Biochemist: The antibody covers a continuous patch on a YjbQ family protein from Thermoprotei. That patch takes in one helix, the edges of several strands and two loops, and it mixes charged residues with tyrosines and small greasy side chains. These are the sequences we start from.

Target: MPNVLEIPMKGEYDVYDITHEISKYAKENNVQNGIIIVYSKDPLVRFITIEYDADLLLDFKKLLSEIAGDNRFLKASILSPSITIPVINGRLELGSFQQIVVLDLNEREGTRKICFLAVEY

Starting antibody, heavy then light: VH: QVHLQQSGAELMKPGASVKISCKATGYSANQLYLEWVKQRPGHGLEWLGEIYPRNGKTHYNEKFKGKATFTTDTSSNTAYMQLSSLTSEDSAVYYCSRAGDGGAMDYWGQGTSVTVSS VL: DIVMTQATPSIPVTPGESVSISCRSNKSLLQDGDVSYLYWFLQRPGQSPRLLIFRVSNRFSGVPDRFSGSGSGTAFTLRISRVEAADVGIYFCLQISDEPYTFGAGTKLELK

The two are predicted to dock like this:
């Protein structure tokens, strides 16, 4: 059964570092070796792997606007609705200084549902 | 806009129980972990544990297991901590805090002073 | 349990000075992605703690850029450039890399 995390987000390119919640999910479910799938059914909620740094995140937002203009669904189409994280010896296999970041492309503030699913070996 | 409002100060006798409330506004309390922290004068801060209000999942600091009990009422957007079998060691200020981005304790209640008389 | 040590309990300071506050752990705080889950808080007199820095070096919203954090693994530093009177209070570090989450004992910043 997937776990569902509901987070308050402001819309308008709001970001949320969800890495710690994924780590807690893995620990709570005793995932030692396997994968965790993190996804959302919201068509305007997306996932990126990036350092959670204010300047870098601002530059990322500018880059999206340069590529896709003001069309939020076009921006969403080039980003991932899910992310798969390997777990080895109880640890998430992330690159150095990388966080898993939720990007909210919705116009208005609201609750965003983030789903977790673990597959253990 | 996010605000955590705690219940008022309590003067208690040894052996009694007390229940502290923490009401969230500006977000739905069932969305994020809520942390409980104890501060004794001159002794710093101690993490008591946390609760995820949506499903009631708790993690307790083993030192306080059996002393502190966390509950929630999601319809009123309020979390509670009960302290049982009070002693002078339980005299402290108790805080609730929200676990935001990456687990950060980003917003704190104003604190609730509990005084256990001898 | 992970023990967080702030070796200096009090630092006297003159407004305009720069100051560094140290925090050390007895075990590595490195977690997923080589990230240390180390946080800094300020508690002004009569107030609840307030988040300044999350995950070592990231300033929380509304925190001036004269606050900066650095470190990795077991050794961490909060630097405050051009200290102001409003910066007086007790600074705590916190780790959430492993349960139970633990705070340092605090470093009091006070005017000379």
């Amino acid at each position: 059964m997937p776990n569902v995390l509901e987070i308050p987000m402001k819309g308008e390119y709001d970001v949320y570092d969800i890495t710690h919640e994924i780590s807690k999910y893995a620990k709570e479910n005793n995932v030692q070796n396997g994968i965790i799938i993190v996804y959302s059914k919201d068509p305007l909620v997306r996932f990126i792997t990036i350092e959670y740094d204010a300047d870098l995140l601002l530059d990322f937002k500018k880059l999206l606007s340069e590529i896709a203009g003001d069309n939020r669904f076009l921006k969403a189409s080039i980003l991932s609705p899910s992310i798969t994280i390997p777990v080895i010896n109880g640890r998430l296999e992330l690159g150095s200084f990388q966080q898993i970041v939720v990007l909210d492309l919705n116009e208005r503030e609201g609750t965003r549902k983030i789903c977790f699913l673990a597959v253990e070996y | 806009q996010v605000h955590l409002q705690q219940s008022g100060a309590e003067l208690m006798k040894p052996g009694a129980s007390v229940k502290i409330s923490c009401k969230a506004t500006g977000y739905s309390a069932n969305q994020l972990y809520l942390e409980w922290v104890k501060q004794r004068p001159g002794h710093g801060l101690e993490w008591l544990g946390e609760i995820y209000p949506r499903n009631g999942k708790t993690h307790y600091n083993e030192k306080f297991k059996g002393k502190a009990t966390f509950t929630t009422d999601t319809s009123s957007n309020t979390a509670y901590m009960q302290l049982s079998s009070l002693t002078s060691e339980d005299s402290a200020v108790y805080y609730c805090s929200r676990a935001g981005d990456g687990g950060a304790m980003d917003y704190w209640g104003q604190g609730t002073s509990v005084t256990v008389s001898s | 349990d992970i023990v967080m040590t702030q070796a200096t309990p009090s630092i006297p300071v003159t407004p305009g000075e720069s100051v560094s506050i140290s925090c050390r752990s007895n075990k590595s705080l490195l977690q997923d992605g080589d990230v240390s889950y180390l946080y800094w808080f300020l508690q002004r007199p009569g107030q609840s703690p307030r988040l300044l820095i999350f995950r070592v070096s990231n300033r929380f919203s509304g925190v001036p850029d004269r606050f900066s954090g650095s470190g990795s693994g077991t050794a961490f530093t909060l630097r405050i450039s051009r200290v102001e009177a409003a910066d007086v209070g007790i600074y705590f570090c916190l780790q959430i890399s492993d349960e139970p989450y633990t705070f340092g004992a605090g470093t009091k910043l006070e005017l000379k």

Structural biologist: Nobody has measured binding here; the structures and effects we discuss all come from a structure prediction model. Numbering simply counts along each chain, so it is not an antibody scheme. In the starting model, the heavy chain covers the strand from target Val4 to Pro8 and reaches the helix at target Lys24 and Glu28. Heavy Glu50 forms a salt bridge with that lysine. The third heavy loop sits over target Tyr16, Asp17 and Tyr52. The light chain holds target His20, Ser23 and the loop from Arg91 to Phe97, and light Arg55 pairs with target Asp17.

Biochemist: The first round is heavy G102N, in the third heavy loop. Gly102 has no side chain, but its backbone hydrogen-bonds to the backbone of target Asp17. What does G102N do to affinity for the target?

Structural biologist: Leaves it alone, by the prediction, so the starting antibody remains the best design so far. Asn102 keeps the backbone bond and adds side-chain packing on target Asp17. That extra contact probably adds little because the main link was already in place.

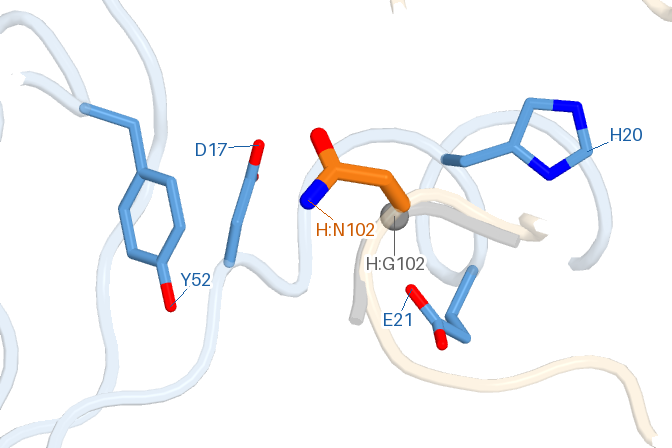
Heavy G102N beside target Asp17, His20, Glu21 and Tyr52, with the old side chain in gray, the new one in orange and the target's residues in blue. In every panel, a dashed line is a polar contact in that particular model; a bond that most other predictions lack is treated as absent in the text.

Biochemist: Next is heavy N30R, in the first heavy loop. Asn30 only grazes target Glu6. How would you describe the impact of N30R on binding?

Structural biologist: Positive, most likely; the model predicts a plain gain, and Arg30 is carried forward in the new best design so far. Arg30 forms a salt bridge with target Glu6. The likely reason is charge: a positive side chain now faces a negative one, where asparagine had no charge to offer.

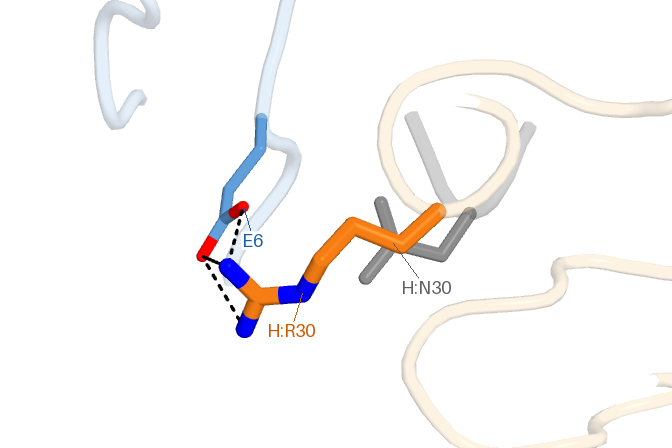
Heavy N30R beside target Glu6.

Biochemist: Now heavy G103S, one step further along the third heavy loop. Gly103 just brushes target His20 and Glu21. What happens to affinity for the target when G103S is introduced?

Structural biologist: Affinity holds steady in the prediction, and the best design so far keeps Gly103. Ser103 makes no lasting contact of its own. Elsewhere, heavy Arg30 swaps its salt bridge with target Glu6 for one with target Asp14, and heavy Gln31 loses its packing on target Glu6 and Pro8. One acidic partner replacing another may be why the balance barely moves.

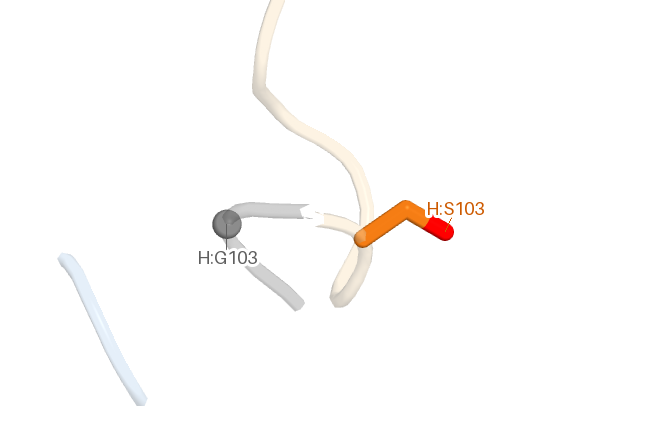
Heavy G103S, with the old binder laid onto the new pose and no target residue close enough to be drawn.

Biochemist: This round has two substitutions together: heavy D101P and light D98E. Heavy Asp101 packs on target Tyr16 and hydrogen-bonds to target Tyr52, while light Asp98, in the third light loop, hardly meets target Lys27. Is the pair a gain or a loss for binding, in your view?

Structural biologist: Seemingly a gain, and a plain one by the prediction, so both are carried forward. Heavy Pro101 packs on both target tyrosines, whereas light Glu98 has no steady contact. Light Arg55 also picks up hydrogen bonds to target Gln99 and to the backbone of target Tyr52. A nonpolar proline plausibly suits two aromatic rings better than a charged aspartate does, but the pair was tried together, so the credit cannot be divided.

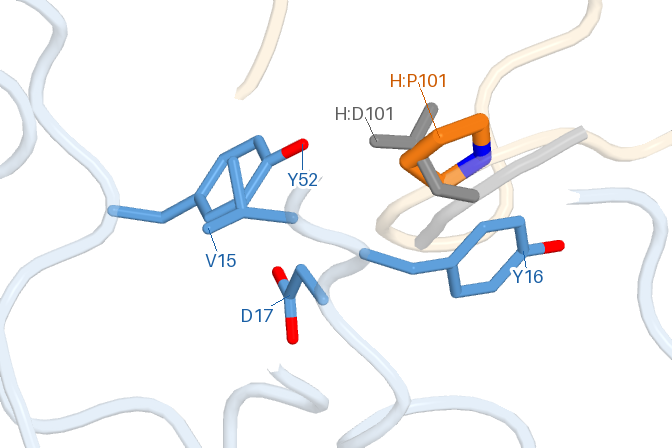
Heavy D101P beside target Val15, Tyr16, Asp17 and Tyr52.

Biochemist: Heavy Y27N is next, at the start of the first heavy loop, where Tyr27 packs on target Pro8. Does Y27N raise, lower or preserve binding to the target?

Structural biologist: Preserves it, as far as the model can tell, and Tyr27 stays in the best design so far. Asn27 merely skims target Pro8, Lys10 and Glu109. Heavy Gln31 loses its hydrogen bond to target Thr111, and heavy Tyr33 loses its bond to target Glu28. The contacts alone would suggest a cost, so they don't explain this result.

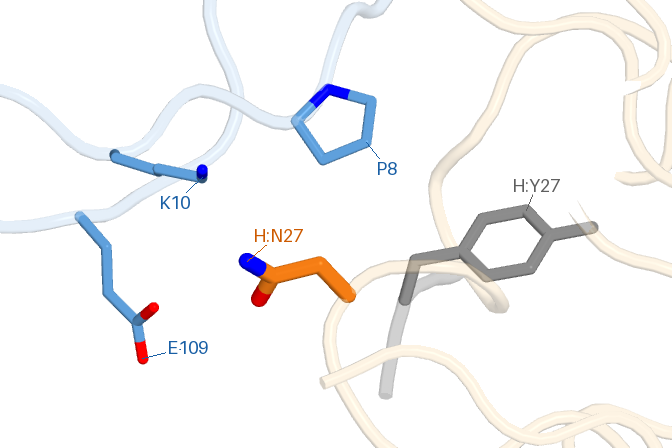
Heavy Y27N beside target Pro8, Lys10 and Glu109.

Biochemist: Then heavy E35Q, at the end of the first heavy loop. Glu35 has no steady contact with the target. Does E35Q strengthen the binding of the antibody?

Structural biologist: No, predicted binding stays about the same, and Glu35 is retained. Gln35 makes no steady contact either. Heavy Leu32 drops its packing on target Tyr16, with no visible penalty. Removing a charge that touches nothing on the target probably has little to change.

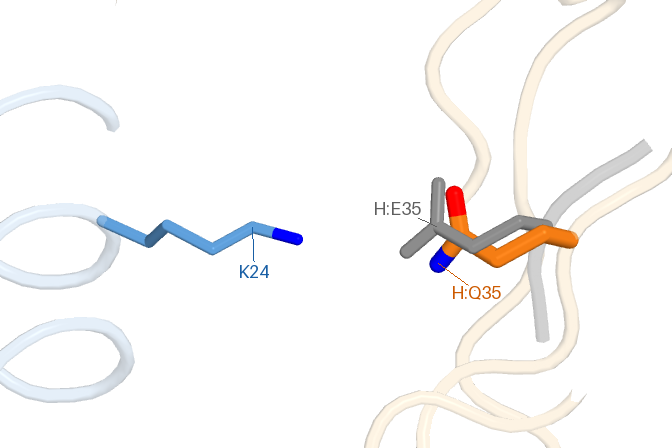
Heavy E35Q, with target Lys24 drawn.

Biochemist: Heavy Y52F takes us to the second heavy loop. Tyr52 packs on target Leu5, and its side chain hydrogen-bonds to the backbone of target Glu6. What does Y52F do to affinity for the target?

Structural biologist: Reduces it, the model predicts, so Tyr52 remains in the best design so far. Phe52 still packs on target Leu5, but the bond to the Glu6 backbone is gone. The likely reason is the missing hydroxyl, since phenylalanine has nothing to hydrogen-bond with. A new salt bridge between light Asp32 and target Arg91 does not make up for it.

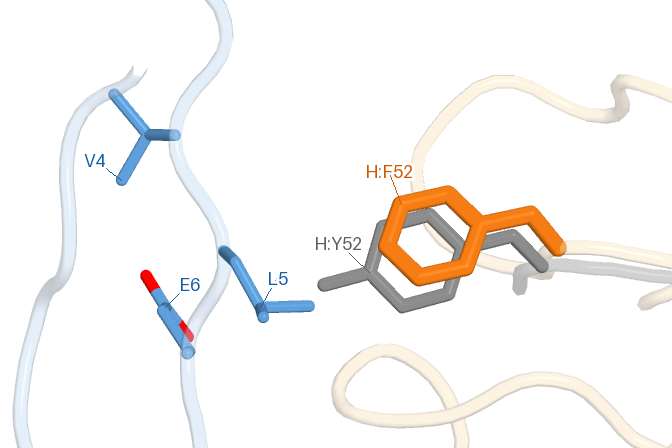
Heavy Y52F beside target Val4, Leu5 and Glu6.

Biochemist: Another pair: heavy Y33F and light N58H. Heavy Tyr33 packs on target Lys24 and hydrogen-bonds to target Glu28. Light Asn58, in the second light loop, only skirts target Tyr52 and Asp53. How would you describe the impact of the two on binding?

Structural biologist: Positive, most likely, with a plain predicted gain, and both go into the new best design so far. Heavy Phe33 keeps its packing on target Lys24 but gives up the bond to Glu28. Light His58 now packs on target Glu51 and Asp53, perhaps because histidine is larger than asparagine. This round alone cannot say which of the two matters.

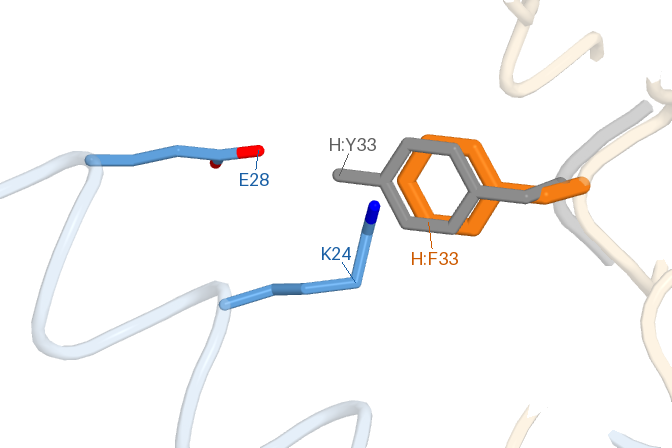
Heavy Y33F beside target Lys24 and Glu28.

Biochemist: Heavy A99E puts an acid into the third heavy loop, where Ala99 lightly touches target Tyr16. What happens to affinity for the target when A99E is introduced?

Structural biologist: Affinity holds steady in the prediction, and Ala99 stays. Glu99 does form a salt bridge with target Lys24. However, heavy Glu50 already pairs with that lysine in the starting model, so a second negative charge may be largely redundant.

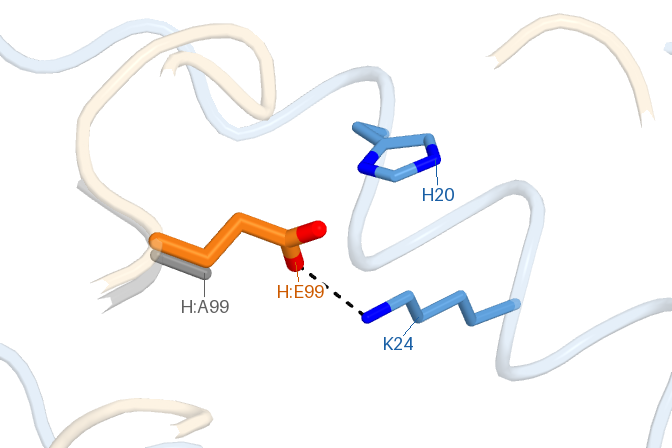
Heavy A99E beside target His20 and Lys24.

Biochemist: Here heavy P101D restores the original aspartate, and light Y101M comes with it. Heavy Pro101 packs on target Tyr16 and Tyr52, while light Tyr101, in the third light loop, hydrogen-bonds to target His20 and Lys24. Is this pair a gain or a loss for binding?

Structural biologist: Seemingly a loss, and a large one by the prediction, so neither is kept. Heavy Asp101 still packs on both tyrosines and regains a hydrogen bond to Tyr52. Light Met101 has no steady contact, plausibly because its side chain cannot replace the hydrogen bonds of tyrosine. Heavy Tyr27 and Gln31 also come away from target Pro8. The blame remains shared between the two substitutions.

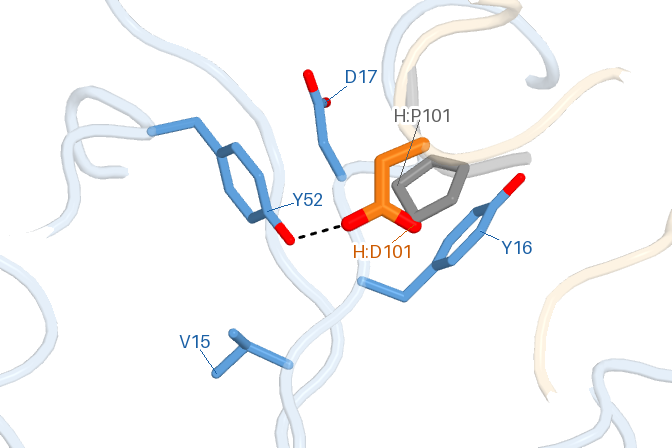
Heavy P101D beside target Val15, Tyr16, Asp17 and Tyr52.

Biochemist: Heavy G102N returns, this time on a design that carries Pro101 next door, along with the other changes kept so far. Gly102 still makes its backbone-to-backbone bond with target Asp17. Does G102N raise, lower or preserve binding now?

Structural biologist: Lowers it, and the predicted drop is large; Gly102 stays in the best design so far. Asn102 packs on target Asp17, but this time the backbone bond is lost. Heavy Gly100 also loses its backbone bond to target Tyr16, and Pro101 no longer packs on target Tyr52. In the first round that bond to Asp17 survived and affinity held, so the likely problem is that the added side chain disturbs the loop in this newer setting.

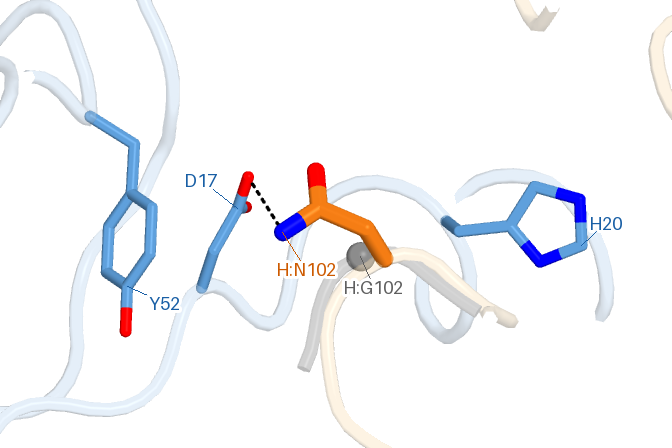
Heavy G102N on the later design, beside target Asp17, His20 and Tyr52.

Biochemist: Light R55Y falls in the second light loop. Arg55 has a salt bridge with target Asp17, hydrogen bonds to target Gln99 and to the backbone of target Tyr52, and packing on Gln99. Does R55Y strengthen the binding of the antibody to the target?

Structural biologist: Yes, it plainly strengthens predicted binding, and Tyr55 is carried forward. Tyr55 hydrogen-bonds to target Asp17 and packs on both Asp17 and Gln99. Nearby, light His58 gains a hydrogen bond to target Glu51. Fewer polar links remain at position 55 itself, so the gain may come from an aromatic ring that packs broadly while its hydroxyl still serves the aspartate.

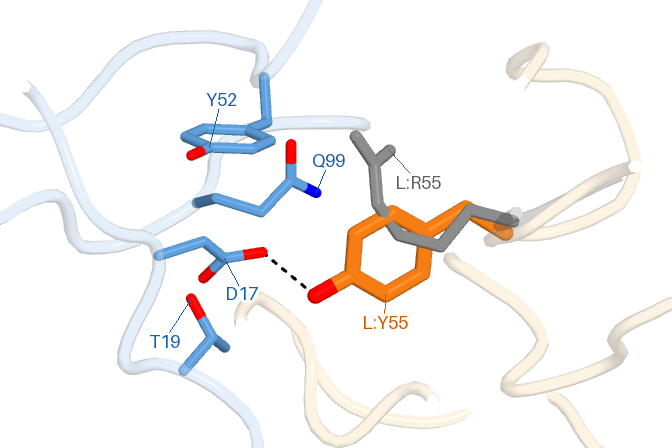
Light R55Y beside target Asp17, Thr19, Tyr52 and Gln99.

Biochemist: Heavy Y27M is paired with light Q31E. Heavy Tyr27 packs on target Pro8, and light Gln31, in the first light loop, lies loosely near target Ser23, Lys27 and Arg91. What does the pair do to affinity for the target?

Structural biologist: Leaves it alone, according to the model, so the best design so far is unchanged. Heavy Met27 loses steady contact with the target, and light Glu31 is only loosely near Arg91. Small effects could cancel within the pair, but heavy Y27N also made little difference, which fits a position that carries little of the binding.

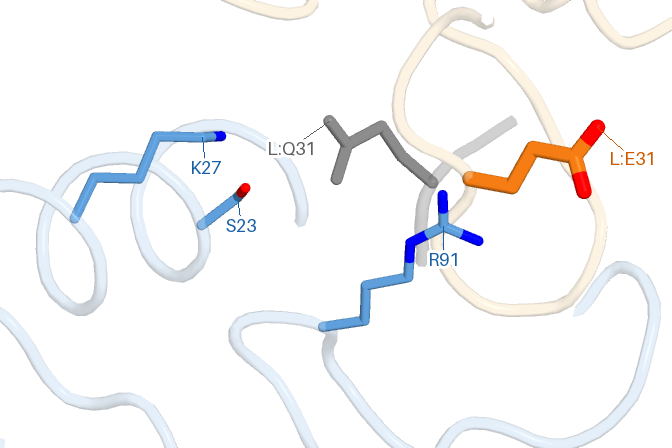
Light Q31E beside target Ser23, Lys27 and Arg91.

Biochemist: Heavy F33Y puts the original tyrosine back, on its own. Phe33 packs on target Lys24. How would you describe the impact of F33Y on binding?

Structural biologist: Negative, most likely; the model predicts a plain loss, and Phe33 stays. Tyr33 keeps the packing on Lys24 and recovers the hydrogen bond to target Glu28, yet the design fares worse. Perhaps the hydroxyl gives up more to water than that bond returns. This single change also suggests that Phe33 contributed to the earlier paired gain, though the share owed to light His58 is still unknown.

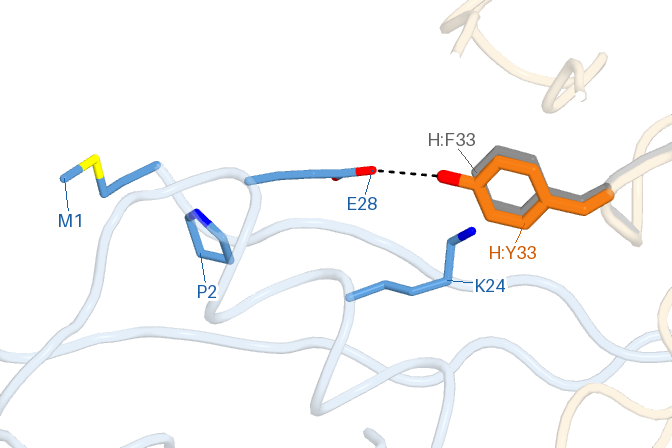
Heavy F33Y beside target Met1, Pro2, Lys24 and Glu28.

Biochemist: Heavy L32P is also in the first heavy loop, where Leu32 packs on target Ile7 and Pro8. What happens to affinity for the target when L32P is introduced?

Structural biologist: Affinity holds steady in the prediction, and Leu32 is retained. Pro32 packs on target Pro8 alone. Heavy Gln31 loses its packing on target Glu6 and Pro8 and its hydrogen bond to Thr111. Those losses would suggest weaker binding, so the contacts leave this result unexplained.

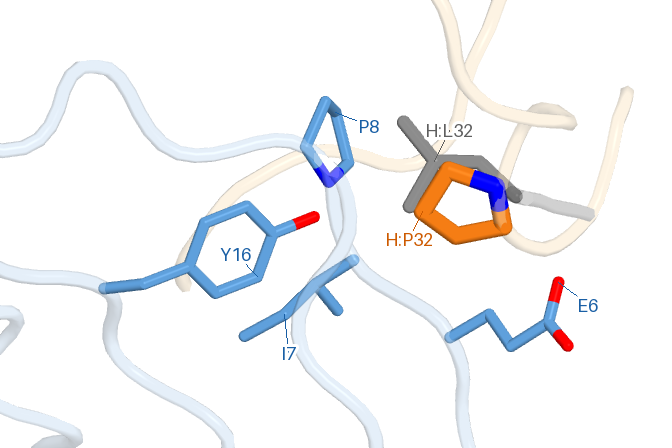
Heavy L32P beside target Glu6, Ile7, Pro8 and Tyr16.

Biochemist: So which design stands at the end, and how does it compare with the start?

Structural biologist: The one that gained light Tyr55. It differs from the start by heavy N30R, Y33F and D101P and light R55Y, N58H and D98E, and its predicted improvement over the start is large.

Final antibody, heavy then light: VH: QVHLQQSGAELMKPGASVKISCKATGYSARQLFLEWVKQRPGHGLEWLGEIYPRNGKTHYNEKFKGKATFTTDTSSNTAYMQLSSLTSEDSAVYYCSRAGPGGAMDYWGQGTSVTVSS VL: DIVMTQATPSIPVTPGESVSISCRSNKSLLQDGDVSYLYWFLQRPGQSPRLLIFYVSHRFSGVPDRFSGSGSGTAFTLRISRVEAADVGIYFCLQISEEPYTFGAGTKLELK

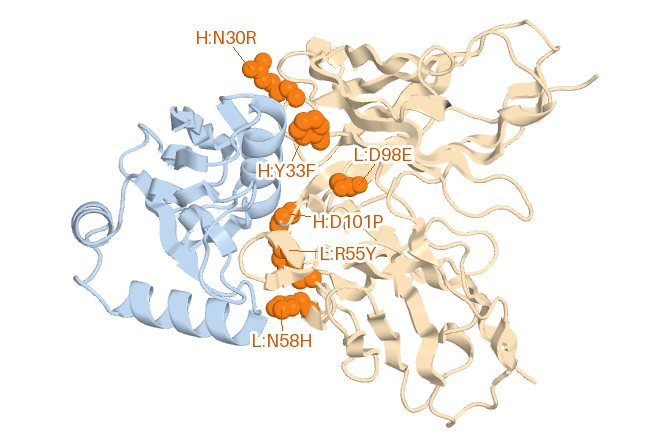
The whole final complex, with the target in pale blue, the binder in pale orange and the side chains that differ from the start as orange spheres.

Biochemist: What does this target want from a binder?

Structural biologist: On the heavy chain, the predictions favor a positive side chain at position 30 to meet target Glu6, and a tyrosine at 52 that packs on Leu5 while bonding to the Glu6 backbone. They favor phenylalanine over tyrosine at 33, against Lys24. Proline at 101 looks suited to target Tyr16 and Tyr52, although both tests there came with a second substitution. Glycine at 102 is the safer choice, since asparagine is tolerated in one setting and costly in another.

On the light chain, they favor tyrosine at 55 for target Asp17 and Gln99. Histidine at 58 and tyrosine at 101 look useful, but neither was tested alone.

Biochemist: And what should a designer avoid?

Structural biologist: Avoid removing the hydroxyl at heavy 52, or adding one at heavy 33, even though it gains a bond. Don't count on a second acid near Lys24, because heavy Glu99 brings no predicted benefit. Heavy 27 and 32 tolerate the changes tried, so the predictions give little reason to focus there. A new contact is a clue, not a guarantee of tighter binding.